The target is lysozyme from Lactococcus garvieae.

Target sequence: AGVTRWTQAQADSAFENDIKKYEKAVNDYFTRSFNQNQFDAMASFTYNLGAGIFAQDGWEKNASNSYITASFPNYINKGSAFEEGLKKRRQAEVNLFNTPVSGGSETNKGEEEMFIIETEKNNYFITDGKFTWISNPGTLNNLKQGLKCPVIKMKDDEMRSMFNKLKG

Starting minibinder sequence: SEEEEEENQKVAREVFFIIMDARIVFQRSEDLDKYERTYKRAEREIDEYIEKNRNSAVYPMLLKMKSFLNNIYARFMREKKREQQQ

Folding the sequences together gives this model.
Amino acid sequence: AGVTRWTQAQADSAFENDIKKYEKAVNDYFTRSFNQNQFDAMASFTYNLGAGIFAQDGWEKNASNSYITASFPNYINKGSAFEEGLKKRRQAEVNLFNTPVSGGSETNKGEEEMFIIETEKNNYFITDGKFTWISNPGTLNNLKQGLKCPVIKMKDDEMRSMFNKLKG
Amino acid sequence: SEEEEEENQKVAREVFFIIMDARIVFQRSEDLDKYERTYKRAEREIDEYIEKNRNSAVYPMLLKMKSFLNNIYARFMREKKREQQQ
């Protein structure tokens, strides 16, 4: 059996299915909303890296903007011939994600108040309204080194006690 | 020095818990006057740390932490006012 030649309608449908696969991956995985620029950046990321990338790498389902933009630079295939091109692509995706949507966007410029809580057992990312464990060492490094996110040190039992009070 | 770094980390930790204790009140109370009293107490306590640490490396972080408290208070106050105006 040779290659099947597609009609225009079949080609349009295959293209739509291919795009929808990656769009669906973003919509199915995350519990937060994205504006159009954020969504386009996530879809570009997923298209490049695969529909299962978020689950494979344990992304937080309600990931903050800062978490997401700090995570993108981890995906540059370090050491490969593609590294430099992927760095540029990830930066373009970060830039797009951070670009406000004209005509009614309520997305603020980046989140200004963010902190890492470092304990003897765990690292946590804290913003206004979000409280997230950091499971990815590359993300932690990017938050500390790239975004200069301040670090607060405490005992893990202190952090857990506070977390329990917040949950009620 | 190591002693200065340890003191700076202790200060940051204590201020963080002042903020989080206030946030717990904002989460659990429906009383807007209590929100304001809680906020003003937390702000005063944080201002004391800021003043004591004006020449310390932790000072810029304390300013960020005060802004963090302010943002939390504004968000909860806005949300509760909206709920009570139904």
């Amino acid at each position: 059996a040779g290659v099947t030649r597609w009609t225009q309608a079949q080609a349009d449908s295959a293209f739509e299915n291919d795009i929808k696969k990656y769009e669906k991956a973003v919509n199915d995985y995350f519990t937060r909303s994205f504006n159009q620029n954020q969504f386009d950046a996530m879809a570009s990321f997923t298209y490049n890296l695969g529909a299962g990338i978020f689950a494979q790498d344990g992304w937080e389902k309600n990931a903050s903007n800062s978490y997401i933009t700090a995570s993108f630079p981890n995906y540059i295939n370090k050491g490969s011939a593609f590294e430099e091109g992927l760095k540029k692509r990830r930066q373009a995706e970060v830039n797009l994600f951070n670009t406000p949507v004209s005509g009614g966007s309520e997305t603020n410029k980046g989140e200004e108040e963010m902190f890492i809580i470092e304990t003897e057992k765990n690292n946590y990312f804290i913003t206004d309204g979000k409280f997230t464990w950091i499971s990815n060492p590359g993300t932690l490094n990017n938050l500390k080194q790239g975004l200069k996110c301040p670090v607060i040190k405490m005992k893990d039992d202190e952090m857990r006690s506070m977390f329990n009070k917040l949950k009620g | 020095s190591e002693e200065e770094e340890e003191e700076n980390q202790k200060v940051a930790r204590e201020v963080f818990f002042i903020i989080m204790d206030a946030r717990i009140v904002f989460q659990r109370s429906e009383d807007l006057d209590k929100y304001e009293r809680t906020y003003k107490r937390a702000e005063r306590e944080i201002d004391e740390y800021i003043e004591k640490n004006r020449n310390s490396a932790v000072y810029p972080m304390l300013l960020k932490m005060k802004s963090f408290l302010n943002n939390i208070y504004a968000r909860f106050m806005r949300e509760k006012k909206r709920e009570q105006q139904q």

All structures and binding effects described here are computed predictions, and none has been measured.

## Design 1

F16T replaces a phenylalanine in the binder's first helix that rests against target Ile117, Ile126, Ile152, Met154 and Met162. Predicted binding is weaker, and the starting sequence remains the working design. Thr16 reaches only Met154, probably because it is too small and polar to cover this hydrophobic patch.

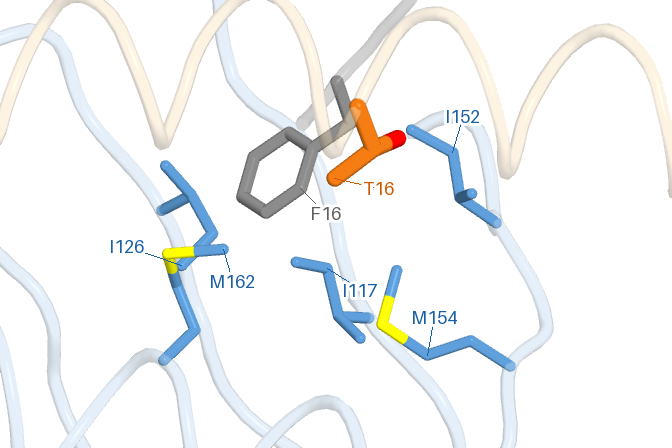
F16T beside target Ile117, Ile126, Ile152, Met154 and Met162, with the old side chain in gray, the new one in orange and target residues in blue. In every panel, a dashed line is a polar contact in that particular model; the text goes by what most predictions agree on, which may be fewer bonds.

## Design 2

S67H changes a serine in the binder's third helix that hydrogen-bonds to target Glu113. Predicted affinity is about the same, so the swap is not kept. His67 touches Glu113 without the hydrogen bond, while binder Lys64 gains a salt bridge to that glutamate, which may offset the loss.

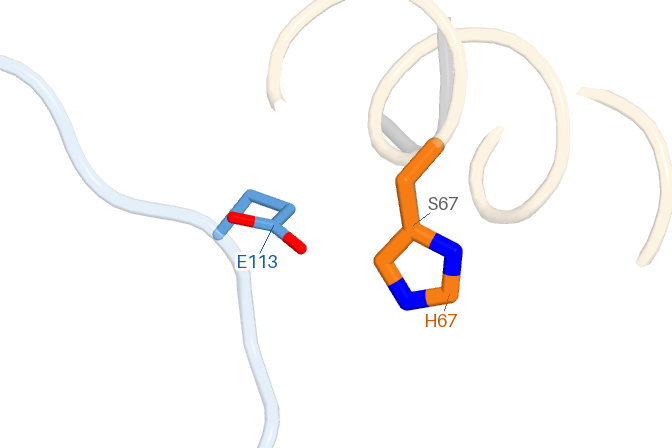
S67H beside target Glu113.

## Design 3

M65Y/N71R alters the third helix, where Met65 contacts target Phe115 and Asn71 grazes target Glu113 and Asp128. The design ranks far worse and is dropped. The model cannot place it reliably, so no contacts are available to explain the result or separate the swaps.

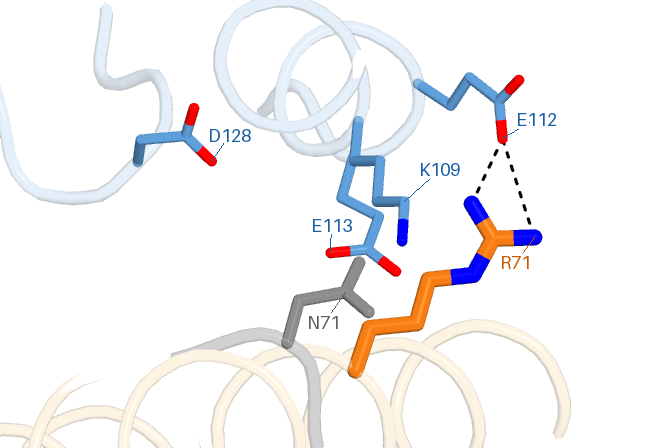
N71R near target Lys109, Glu112, Glu113 and Asp128.

## Design 4

A12E/M61Q puts polar residues in place of first-helix Ala12, which touches target Ile152, and third-helix Met61, which touches target Pro150. Predicted affinity increases, and this becomes the working design. Glu12 only brushes target Val151 and Ile152, and Gln61 stays against Pro150. The binder shifts, bringing its Phe16 to target Phe115 and its Arg23 into a salt bridge with target Glu113. The gain may come from this repositioning, though neither swap can be credited alone.

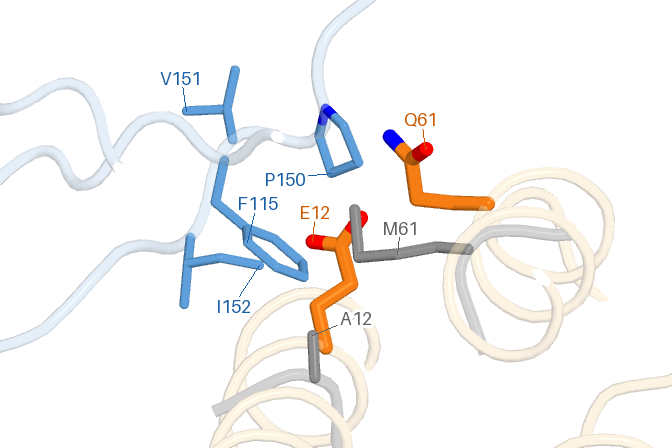
A12E/M61Q near target Phe115, Pro150, Val151 and Ile152.

## Design 5

K64F/R75M removes two positive charges from the third helix. Lys64 lies against target Pro150 and hydrogen-bonds to the backbone of Leu147 and Lys148, while Arg75 forms salt bridges with target Glu113 and Asp128. The design is much less likely to bind, by the model, and is discarded. Its placement is uncertain, but neither new side chain could supply those polar interactions.

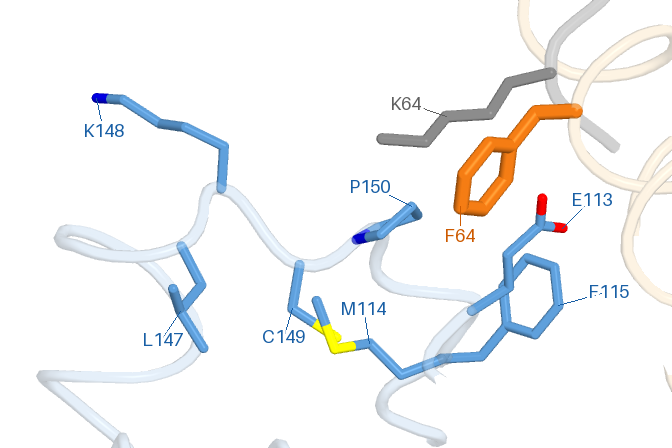
K64F near target Glu113, Phe115, Leu147, Lys148 and Pro150.

## Design 6

M20V/K64W shortens first-helix Met20, which contacts target Met162, and puts tryptophan where Lys64 bonds to the target backbone. Predicted binding is far weaker, and the working design stands. Again no dependable complex emerges. A bulky ring may fit poorly at binder position 64, although both designs with one also carry another swap.

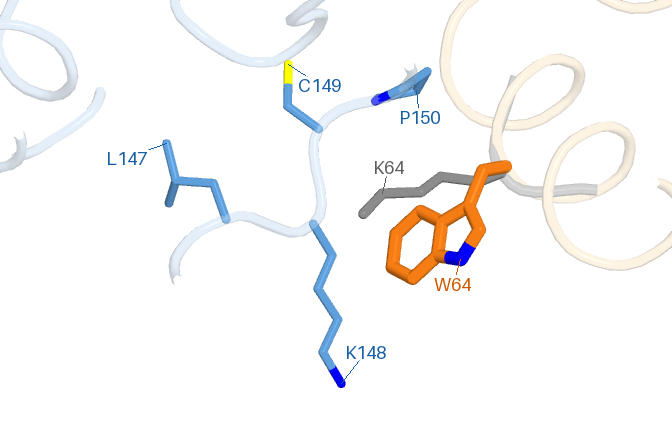
K64W, laid onto the earlier pose, beside target Leu147, Lys148, Cys149 and Pro150.

## Design 7

Q61D/M65T shortens two third-helix residues: Gln61 touches target Pro150, and Met65 touches both Pro150 and Phe115. The pair is expected to hurt and is not kept. Asp61 makes no consistent contact, and Thr65 only skims its former partners. Both probably lack the reach to cover this nonpolar surface.

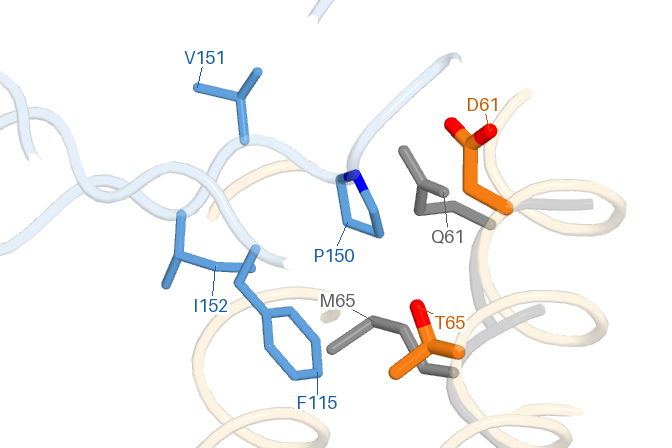
Q61D/M65T near target Phe115, Pro150, Val151 and Ile152.

## Design 8

M20F/R23L changes the first helix, where Met20 contacts target Met162. Binder Arg23 forms salt bridges with target Glu113 and Asp128 and also touches Gly129 and Leu166. Predicted affinity decreases sharply, so the design is dropped. Phe20 contacts Met162 and Leu166, but Leu23 retains only Gly129. Losing the charge pairing is a plausible cause, though the ring at position 20 may contribute.

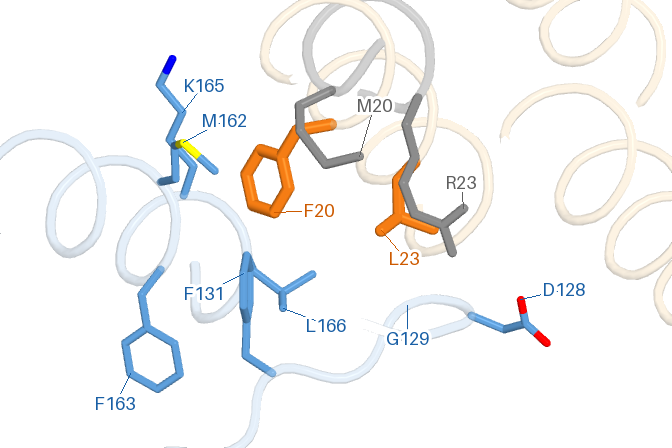
M20F/R23L near target Asp128, Gly129, Met162 and Leu166.

## Design 9

F68I replaces a third-helix ring that lies against target Glu112, Glu113, Phe115 and Pro150. The design ranks better and becomes the working design. Ile68 keeps all these partners except Glu112, while binder Ile19 now reaches target Phe115 and binder Lys64 rests against target Lys148. The smaller hydrophobic side chain may let the helices seat more snugly.

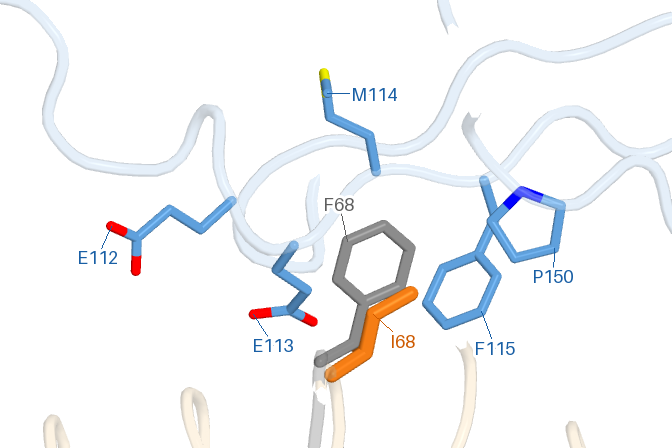
F68I beside target Glu112, Glu113, Phe115 and Pro150.

## Design 10

F16W/R28Y/K64Q changes binder Phe16 in the hydrophobic patch, along with Arg28 and Lys64, which hydrogen-bond to the backbone of target Lys165 and Lys148, respectively. By the model, this design is far less likely to bind, and it is set aside. No trustworthy complex is predicted. Tryptophan may crowd the patch or tyrosine may lose the backbone bond, but the effects cannot be separated.

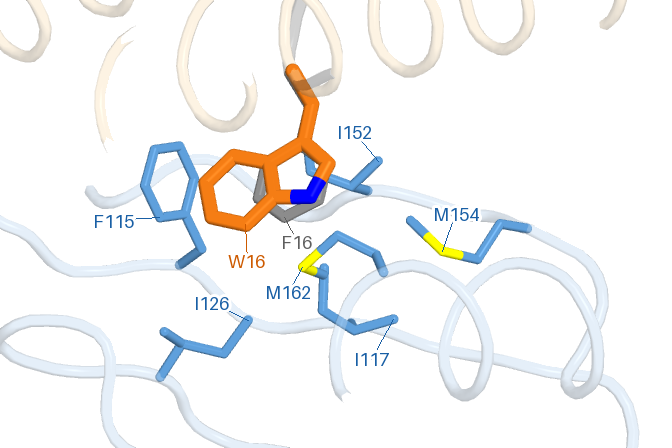
F16W, laid onto the earlier pose, among target Phe115, Ile117, Ile126, Ile152, Met154 and Met162.

## Design 11

R28V replaces the first-helix arginine that bonds to the backbone of target Lys165. Predicted binding is weaker, and arginine stays. Val28 has no lasting contact with the target, which suggests that this position needs a long side chain able to donate a hydrogen bond.

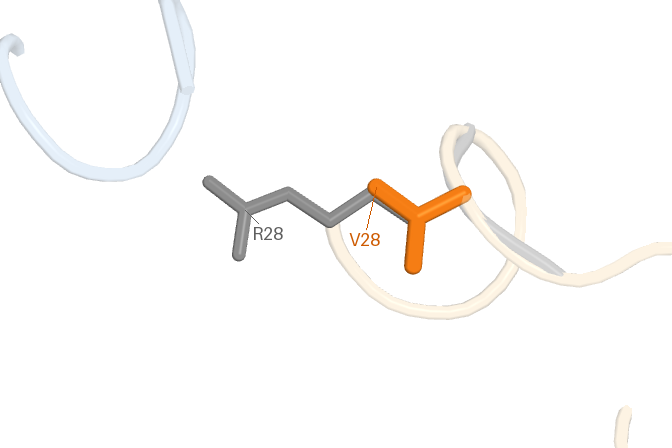
R28V, with the old binder laid onto the new pose and no target residue close enough to draw.

## Design 12

Q9M changes a first-helix glutamine that lies against target Lys153. The swap is expected to hurt and is not carried forward. Met9 still touches Lys153, but binder Arg13 loses its hydrogen bond to that residue's backbone. Glutamine may suit this polar setting better, although the local contacts give no firm explanation.

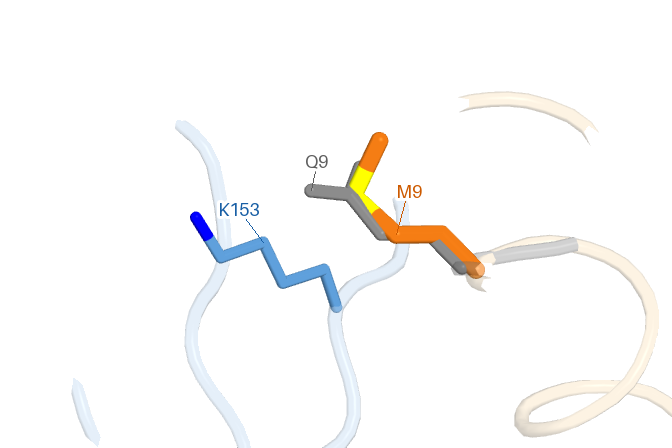
Q9M beside target Lys153.

## Design 13

F16I/I24V shrinks two first-helix residues: Phe16 in the hydrophobic patch, and Ile24 against target Lys165 and Leu166. The ranking is essentially unchanged, so the working design stays. Ile16 keeps target Phe115, Ile152 and Met162, Val24 keeps both partners, and binder Met20 gains Leu166. In this combination, a smaller but fully hydrophobic residue appears adequate at position 16.

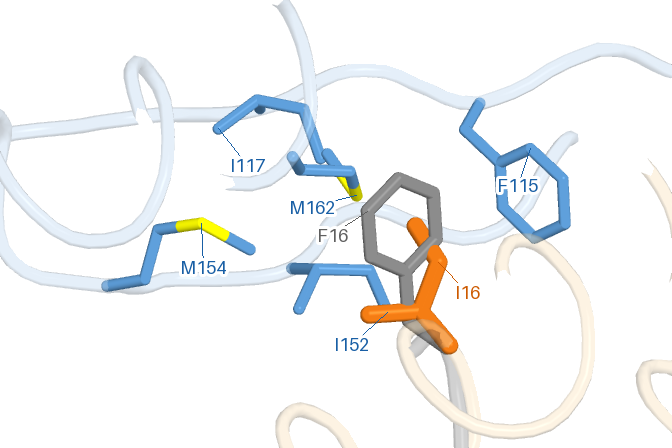
F16I, with the old binder laid onto the new pose, near target Phe115, Ile117, Ile152, Met154 and Met162.

## Design 14

E12S/M65Y/R75N alters binder Glu12, which grazes target Val151 and Ile152; Met65, which contacts target Pro150 and Ile152; and Arg75, which pairs with target Asp128. Predicted affinity decreases, and the swaps are dropped. Ser12 remains peripheral, Tyr65 trades Ile152 for target Phe115, and Asn75 loses touch with the target. Binder Arg13 also loses its hold on target Lys153 and Met154, so the cost may be spread over several sites.

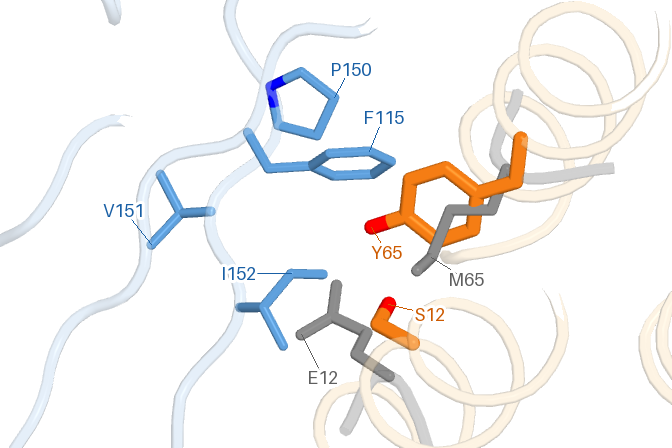
E12S/M65Y near target Phe115, Pro150, Val151 and Ile152.

## Design 15

E12L/K64Q/R75K changes the peripheral binder Glu12, the Lys64 that meets target Lys148 and Pro150, and the Arg75 that pairs with target Asp128. Predicted binding is stronger, making this the working design. Leu12 stays at the margin, and Lys75 gives up the salt bridge and only brushes target Glu112. Gln64 keeps Pro150 and the backbone bond to Lys148, and adds target Leu96 and a hydrogen bond to Glu111. Binder Glu5 and Glu51 also reach target Lys88 and Phe15, respectively.

The broader interface may explain the gain. Glutamine can both donate and accept hydrogen bonds, but K64Q also appears in the poorly ranked Design 10, so it cannot take the credit alone.

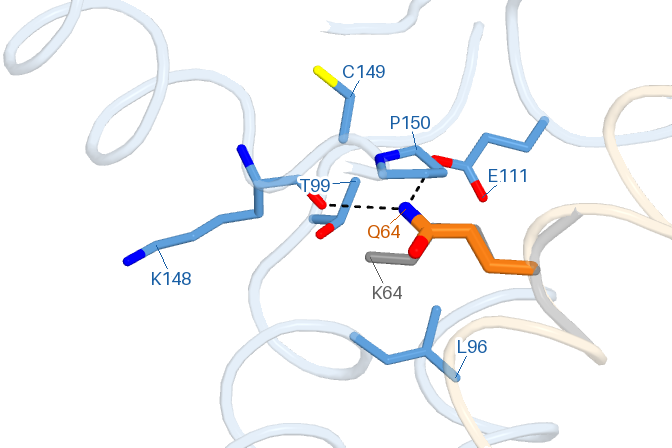
K64Q, with the old binder laid onto the new pose, near target Leu96, Glu111, Lys148 and Pro150.

## Design 16

L12F/F17L/I50Y changes the binder's marginal Leu12, its Phe17 against target Met154 and Met162, and its second-helix Ile50 against target Phe15. The design ranks far worse and is discarded. Phe12 gains nothing, Leu17 only skims the methionines, and Tyr50 makes no consistent contact. The salt bridge from binder Glu5 to target Lys88 also disappears. Poorer hydrophobic packing at both sites is a likely contributor.

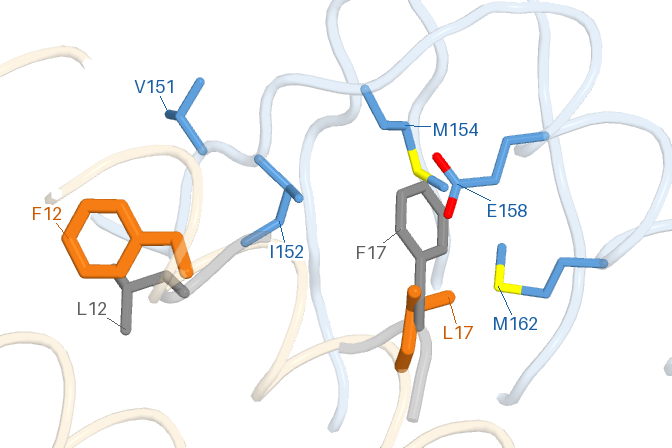
L12F/F17L near target Val151, Ile152, Met154, Glu158 and Met162.

## Design 17

Q64N/S67E/N71A replaces three third-helix residues that all hydrogen-bond to target Glu111, with Ser67 and Asn71 engaging its backbone. The design is less likely to bind, by the model, and is not kept. Asn64 only grazes target Lys148 through Pro150, Glu67 makes no stable contact, and Ala71 touches target Glu112. The binder shifts and loses contacts with target Phe15, Lys88 and Arg89. Losing the Glu111 bonds probably loosens the helix, and the acidic loop may repel Glu67.

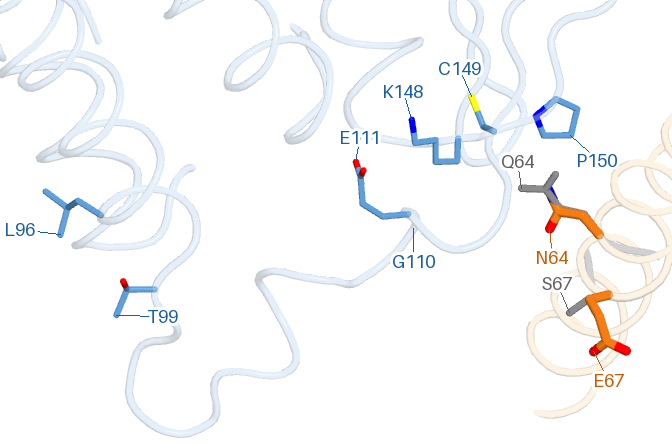
Q64N/S67E near target Leu96, Gly110, Glu111, Lys148 and Pro150.

## Final design

Design 15 is the best overall, carrying A12L/M61Q/K64Q/F68I/R75K. It ranks far better than the start, and its interface is predicted with confidence.

Final sequence: SEEEEEENQKVLREVFFIIMDARIVFQRSEDLDKYERTYKRAEREIDEYIEKNRNSAVYPQLLQMKSILNNIYAKFMREKKREQQQ

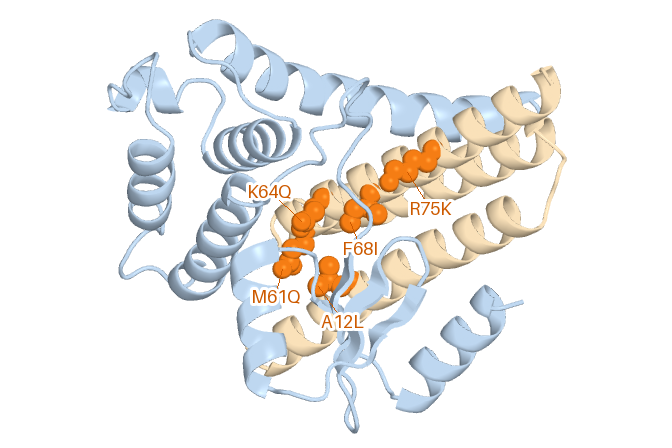
The final complex, with the target in pale blue, the binder in pale orange and side chains that differ from the start as orange spheres.

The predictions favor a hydrophobic face on the binder's first helix, with Phe16, Phe17 and Met20 covering the target patch around Phe115, Ile152, Met154 and Met162. Isoleucine appears tolerable at position 16, whereas threonine is disfavored. Around this core, the model favors Gln9 beside target Lys153, Arg23 paired with target Glu113 and Asp128, and Arg28 reaching the backbone of target Lys165.

On the third helix, the predictions favor Met65 and a compact Ile68 against target Phe115 and Pro150, with neutral polar Gln64, Ser67 and Asn71 bonding to target Glu111. They argue against nonpolar replacements for the binder's Gln9 and Arg28. Less certainly, because these swaps come only in combinations, they also disfavor removing the charge at binder position 23, large rings at 64, and shorter side chains at 17, 61 and 65.